A tryptophan set among arginines on a helix is the most distinctive residue of the site examined here, on the Homologous-pairing protein 2 winged helix domain-containing protein. The structures and binding effects below are model predictions, and experiments could show otherwise.

Target sequence: MADSQANSVPRQPGEPPPEQVYAEMNPCEPYSVSNIVDTFEDTSRWTVQRRLNTLVEDGKISKKKHGENRVSYWIPK

Starting antibody Fv: VH: QVQLVQSGAEVKKPGSSVKVSCKVSGGSIRYLTLNWVRQAPGQGLEWMGRIFPSNGDTNYAQKFQGRVTITADESTSTAYMELSSLRSEDTAVYYCARDSDDYPSDIWGQGTMVTVSS VL: DIQMTQSPSSLSASVGDRVTITCQASQDIDSSLNWYQHKPGKAPNLLISDATRLATGVPSRFSGSGSGTHFTFTISSLQPEDIATYYCQHDDFYSPSTFGQGTKLEIK

A model of the two together, with the target as the first chain:
């Protein structure tokens, strides 16, 4: 599978950029951090959380807290 | 290069409040996440709370809920931690620390000693 | 708040030894666990984030493993400059964060 490679080089600082995370999201579909992390090989949860937060701050996606440890993100219509 | 510069040492009496500042230089405070951590003499690190300056959201450790208030002022690039109803057990070094895009708490302030004595 | 329990509270080892420290979370935290080194008179220094990811500039003798509730931090070959107190930390960005009690590491 193209996204499952042994001996992959560690990601560079700033990768994936926020726009690449956005490109993997379908409009009006809710995502968890884990959903997004599973899309990117060798990407940490911390990095994905920072990218999603940037998208929220830029007004590109919305978020909702459901309680402790549960947050959903989505592209609003 | 981002630096965090904290206010100077303070001596306080029990029952009073202290407000420690953390000035961010070399970058905007708006896009940072800032944490406050303390260490009492002979004790371990203790996380107190965090702020997201872009919208002002905070969360606090349960131990400090009701006594700690963390704020940020984007115009001065400065965050503040205020701890009220001080006790001798609050004697500690207080640190601010920022999260980066890729790592948690990778830059720390120099620390602020707060001494609470009668 | 999530509780973090470190073991041992202190240990002594010789230069060249393999050192292992463990950290247990009171509930499943996935991989949201960091390790810090803290030397007296200095601010804490991030070594490992997200359970296994070395921070920039950290020597490769340091490593982390685990997920869920049990985590391990290892120094493969202890060096004299590794004398410090080591802390694990749960941090998932949204919940209140918690440090472990610390492990004081000394050289024999």
């Amino acid at each position: 599978m193209a996204d499952s490679q042994a001996n992959s080089v560690p990601r560079q600082p700033g990768e994936p950029p926020p726009e690449q995370v956005y490109a993997e999201m379908n409009p009006c579909e809710p995502y968890s951090v884990s959903n997004i992390v599973d899309t990117f090989e060798d990407t940490s949860r911390w990095t994905v959380q920072r990218r999603l937060n940037t998208l929220v701050e830029d007004g590109k996606i919305s978020k909702k807290k459901h309680g402790e440890n549960r947050v959903s993100y989505w592209i609003p219509k | 290069q981002v630096q965090l510069v904290q206010s100077g040492a303070e001596v306080k009496k029990p029952g009073s409040s202290v407000k420690v500042s953390c000035k961010v230089s070399g970058g905007s405070i708006r896009y940072l996440t800032l944490n406050w951590v303390r260490q009492a003499p002979g004790q371990g690190l203790e996380w107190m709370g965090r702020i997201f300056p872009s919208n002002g959201d905070t969360n606090y450790a349960q131990k400090f809920q009701g006594r700690v208030t963390i704020t940020a002022d984007e115009s001065t690039s400065t965050a503040y931690m205020e701890l009220s109803s001080l006790r001798s057990e609050d004697t500690a070094v207080y640190y601010c620390a920022r999260d980066s895009d890729d790592y948690p708490s990778d830059i720390w302030g120099q620390g602020t000693m707060v001494t609470v004595s009668s | 708040d999530i509780q973090m329990t470190q073991s041992p509270s202190s240990l002594s080892a010789s230069v060249g030894d393999r050192v292992t420290i463990t950290c247990q979370a009171s509930q499943d935290i996935d991989s949201s666990l960091n390790w810090y080194q803290h030397k007296p008179g200095k601010a804490p220094n991030l070594l490992i984030s997200d359970a296994t990811r070395l921070a920039t500039g950290v020597p490769s003798r340091f490593s982390g493993s685990g997920s869920g509730t049990h985590f391990t931090f290892t120094i493969s070959s202890l060096q004299p400059e590794d004398i410090a107190t080591y802390y694990c930390q749960h941090d998932d960005f949204y919940s209140p964060s918690t440090f472990g009690q610390g492990t004081k590491l000394e050289i024999k």

Residues were numbered sequentially along each chain, not by an antibody scheme. The starting Fv, which had no reliable predicted pose, was the first working design, and each mutant was compared with the working design of the time.

Heavy-chain P104M, in CDR-H3, ranked lower. Neither the rigid proline nor the flexible methionine gave a dependable pose, so contacts could not explain the drop.

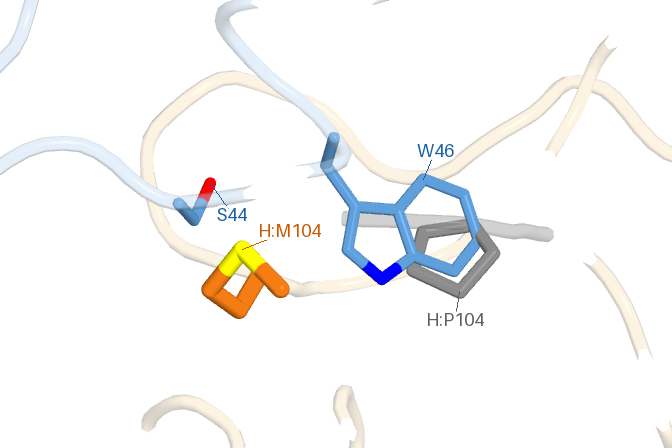
Heavy-chain P104M near target S44 and W46, with the old binder overlaid on the new pose (old side chain gray, new orange, target residues blue). In every panel, a dashed line is a polar contact in that particular model; some don't hold up in repeat predictions, and the text doesn't count them.

Computed binding also went down with heavy-chain P104K plus light-chain D30S, in CDR-L1. The pair added a positive charge and removed a negative one, but the pose remained uncertain and neither change could be singled out.

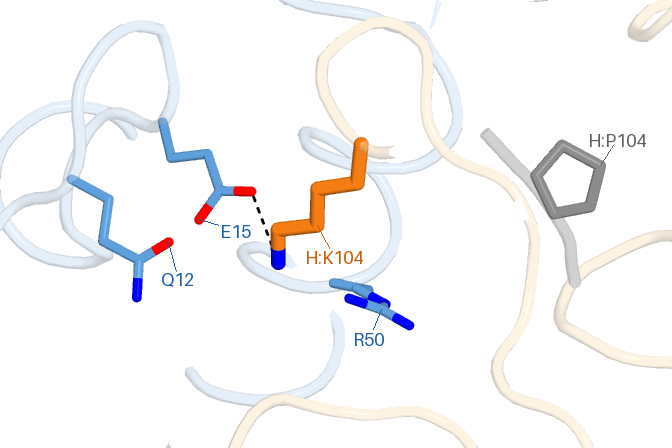
Heavy-chain P104K near target Q12, E15 and R50, with the old binder overlaid on the new pose.

Light-chain S32D, in CDR-L1, was expected to help. A defined pose emerged, with the aspartate lying against target R45 in a salt bridge. This charge pairing, unavailable to serine, probably anchored the loop. The mutant became the working design.

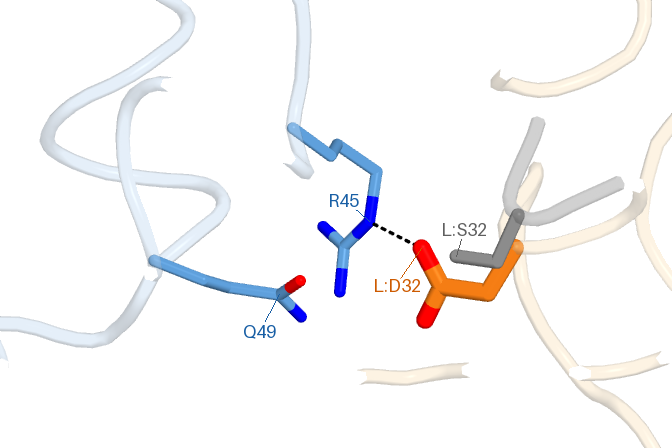
Light-chain S32D with target R45 and Q49.

Combining light-chain D50N (CDR-L2) and D92V (CDR-L3) sent computed binding sharply down. Light-chain D50 had hydrogen-bonded to target S44 and the W46 backbone, while the light-chain D92 backbone had bonded to target Q49. The mutant no longer docked reliably. Removing two acids facing a basic helix was a plausible cause, though their shares were unknown.

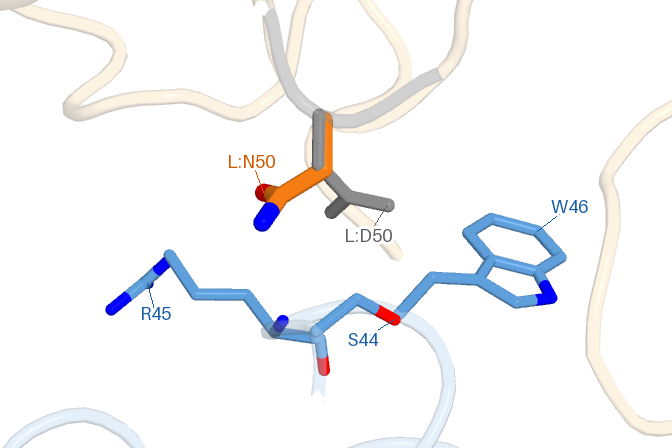
Light-chain D50N near target S44, R45 and W46, overlaid on the earlier pose.

Light-chain D30Y left the ranking about level. Tyrosine still rested on target R45 but gave up the aspartate's salt bridge. Elsewhere, the light-chain D28 backbone gained a hydrogen bond to target N69, and light-chain Y94 lost one to target Y73. A charge at position 30 thus appeared dispensable here.

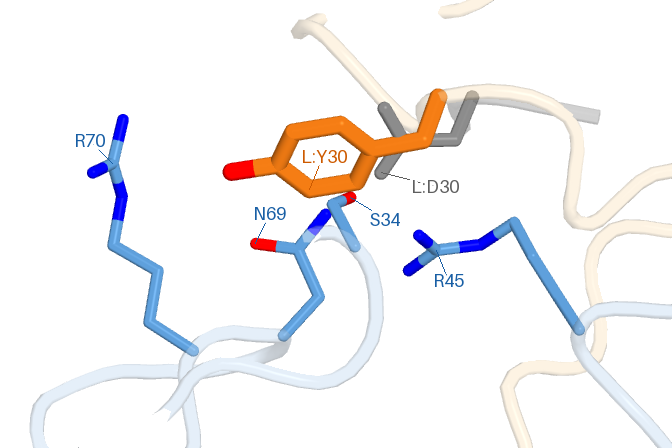
Light-chain D30Y with target S34, R45, N69 and R70.

Light-chain D30E together with D91K, in CDR-L3, ranked higher. The longer glutamate kept the salt bridge to target R45 and also reached target S34 with a hydrogen bond. Lysine lay against target W46, as the aspartate had, and its longer aliphatic stem may have suited the indole ring. New hydrogen bonds joined heavy-chain Y31 and D102 to target R50 and G14, respectively. Credit could not be divided, and both changes were carried forward.

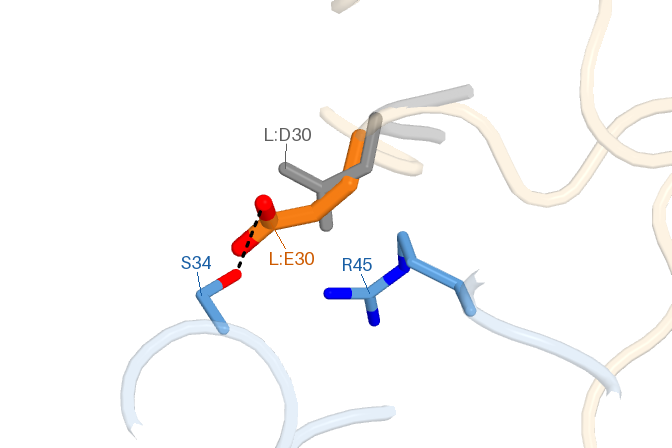
Light-chain D30E with target S34 and R45.

Computed binding hardly moved with heavy-chain G27Y, in CDR-H1. Neither residue made a lasting contact with the target. The pose shifted, and the salt bridge to target R51 passed from heavy-chain D102 to D101, with no net benefit.

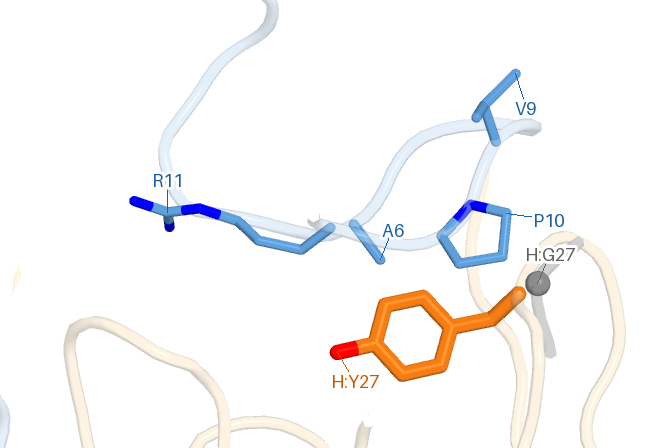
Heavy-chain G27Y near target A6, V9, P10 and R11, with the old binder overlaid on the new pose.

Heavy-chain S100N, in CDR-H3, ranked about the same. Both residues bonded to target W46 through their own backbone, which probably explained why another small polar side chain was tolerated.

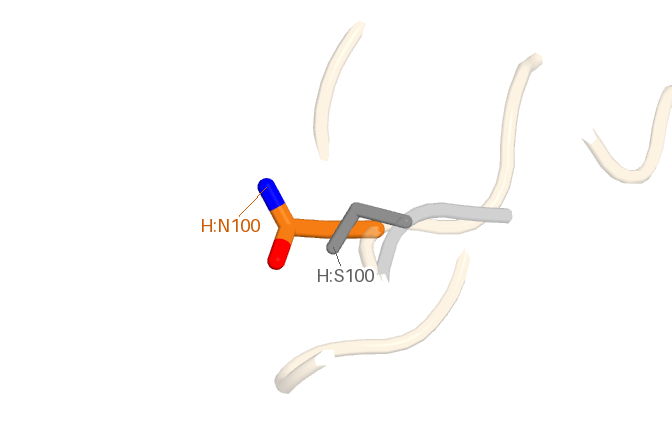
Heavy-chain S100N, with no target residue near enough to be drawn.

Heavy-chain T33Q, in CDR-H1, was expected neither to help nor to hurt. Threonine had grazed target R50, and glutamine only brushed target W46, so one marginal contact replaced another.

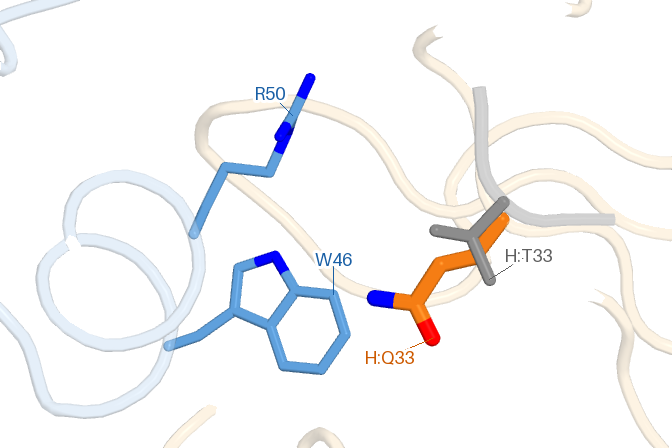
Heavy-chain T33Q with target W46 and R50.

Light-chain D32Y with D50L ranked far lower. Light-chain D32 had formed a salt bridge with target R45 and a hydrogen bond with Q49, while light-chain D50 had sat against target S44 and W46 and bonded to the latter's backbone. With bulkier, uncharged residues in their place, no trustworthy pose remained. The result suggested that this end of the helix needed acidic partners, without showing which mattered more.

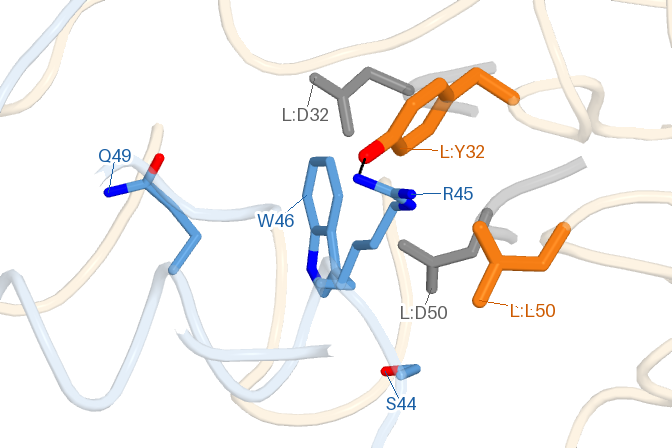
Light-chain D50L and D32Y with target S44, R45, W46 and Q49.

The ranking held roughly steady with heavy-chain S54T, in CDR-H2. Serine had hydrogen-bonded to target E57, whereas threonine made only glancing contact, so that bond seemed to contribute little.

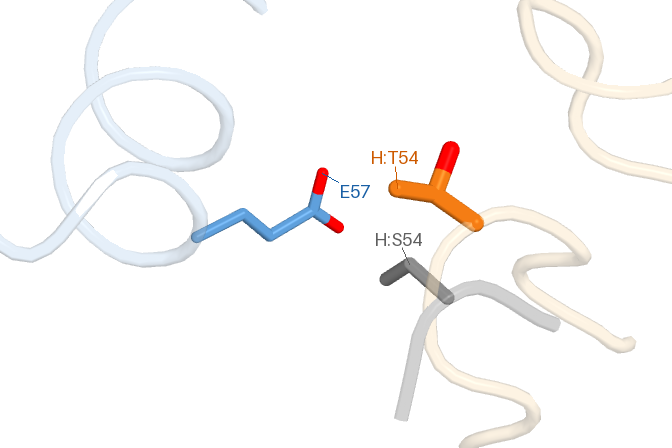
Heavy-chain S54T with target E57.

With light-chain F93L, in CDR-L3, computed binding went up substantially. Like phenylalanine, leucine nestled against target W46, Q49, R50 and N53 and kept a backbone hydrogen bond to Q49. Around it, the heavy-chain S100 backbone gained a bond to target R50, and light-chain Y94 gained one to target N53, although light-chain D32 lost its bond to Q49. The smaller side chain may have let the neighboring loops settle better on the helix. This mutant became the working design.

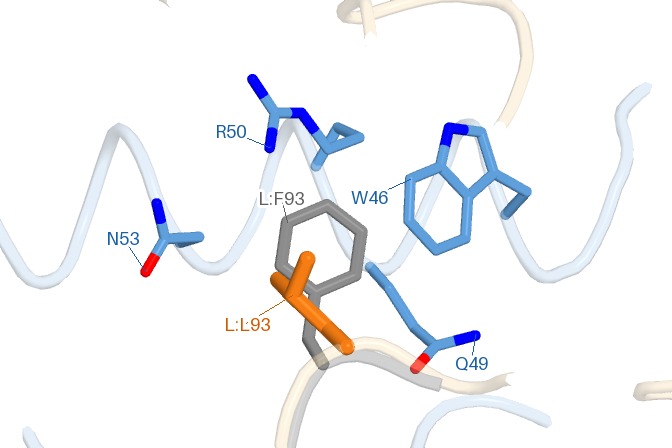
Light-chain F93L with target W46, Q49, R50 and N53.

The paired reversions, light-chain E30D and L93F, were expected to hurt badly. Aspartate kept the salt bridge to target R45 but no longer reached S34. Phenylalanine touched the same residues as leucine, yet the bonds from heavy-chain S100 to target R50 and from light-chain D50 to target S44 disappeared. Given the effect of F93L alone, the returning ring probably accounted for much of the loss.

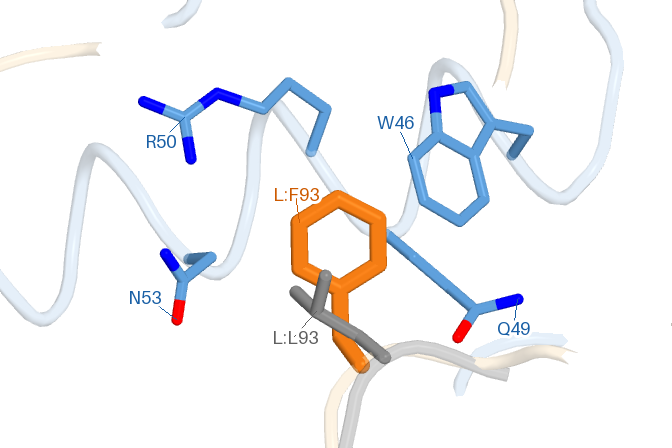
Light-chain L93F with target W46, Q49, R50 and N53.

Heavy-chain S100W ranked lower. Its backbone still bonded to target W46 but no longer to R50. The pose shifted, costing the bonds from heavy-chain D102 to target G14 and from light-chain D28 to target N69. Since asparagine had been tolerated, bulk was the likely problem.

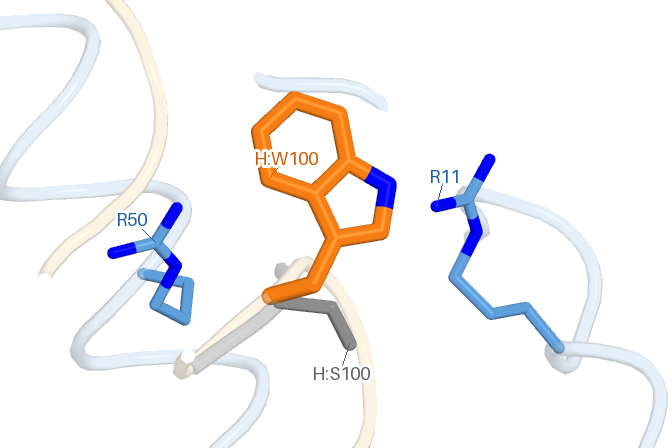
Heavy-chain S100W near target R11 and R50, with the old binder overlaid on the new pose.

Computed binding went down steeply for light-chain L93Y. Tyrosine retained leucine's contacts and even added a hydrogen bond to target R50. However, light-chain Y94 stopped resting on target N53, and light-chain S95 lost its bond to the target E68 backbone. As with phenylalanine, an aromatic ring here seemed to disturb its neighbors.

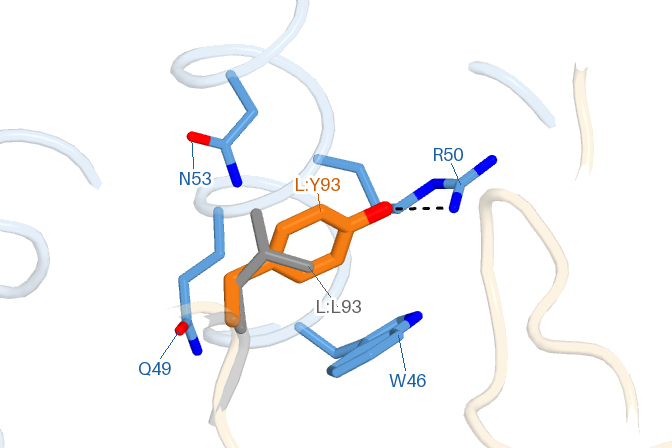
Light-chain L93Y with target W46, Q49, R50 and N53.

Heavy-chain D99F, in CDR-H3, ranked much lower. The aspartate had lain against target W46, and with phenylalanine the Fv had no dependable pose. Crowding by the ring or loss of charge near target R50 could have been responsible.

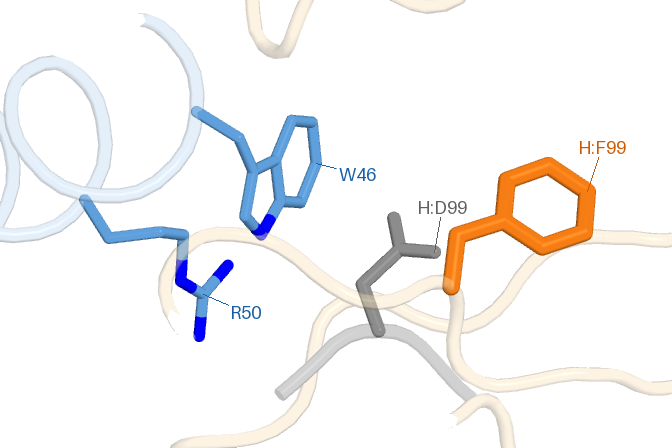
Heavy-chain D99F near target W46 and R50, overlaid on the earlier pose.

Light-chain Y94L, in CDR-L3, made little difference to computed binding. Leucine gave up the tyrosine's hydrogen bond to target N53 and its packing against N53 and K63. It kept the backbone bond to target K65 and leaned on the strand residue V71, a hydrophobic contact that may have compensated.

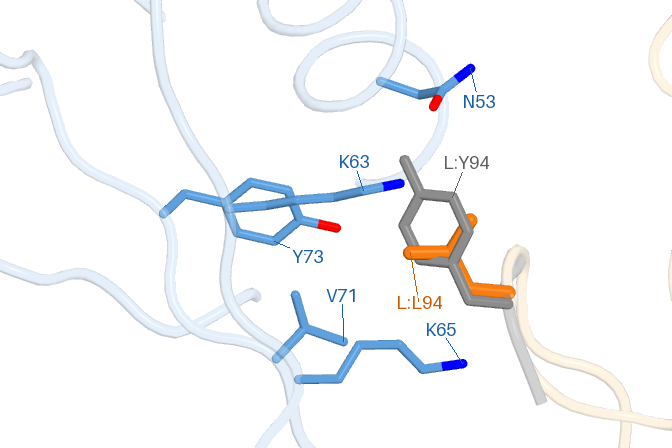
Light-chain Y94L with target N53, K63, K65, V71 and Y73.

The best design overall carried light-chain D30E, S32D, D91K and F93L, with the heavy chain unchanged. It ranked far higher than the start and had a confident predicted interface.

Final Fv: VH: QVQLVQSGAEVKKPGSSVKVSCKVSGGSIRYLTLNWVRQAPGQGLEWMGRIFPSNGDTNYAQKFQGRVTITADESTSTAYMELSSLRSEDTAVYYCARDSDDYPSDIWGQGTMVTVSS VL: DIQMTQSPSSLSASVGDRVTITCQASQDIESDLNWYQHKPGKAPNLLISDATRLATGVPSRFSGSGSGTHFTFTISSLQPEDIATYYCQHKDLYSPSTFGQGTKLEIK

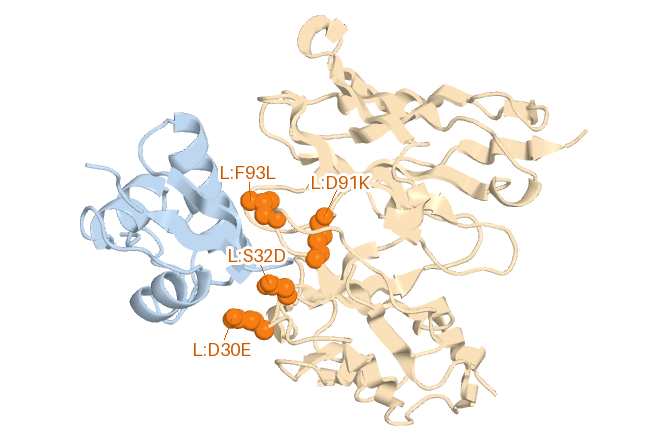
The final complex, with the target pale blue, the binder pale orange and side chains that differ from the start as orange spheres.

Overall, the predictions favored a binder that enclosed target W46 and met the surrounding arginines with acids. Light-chain D50, K91 and L93 and heavy-chain D99 and P104 surrounded the tryptophan. Light-chain D32 and E30 paired with target R45, with the clearer evidence for an acid at position 32, while heavy-chain D101 and D102 paired with target R50 and R51. Light-chain 93 did best with a compact aliphatic side chain, and heavy-chain 100 with a small polar one. Heavy-chain 27, 33 and 54 and light-chain 94 tolerated the changes tried.

The predictions disfavored aromatic rings at light-chain 93 and heavy-chain 99 and 100, as well as removing light-chain D50 together with D32 or D92. Beside the tryptophan, a side chain that fitted appeared to be worth more than added bulk or an extra hydrogen bond.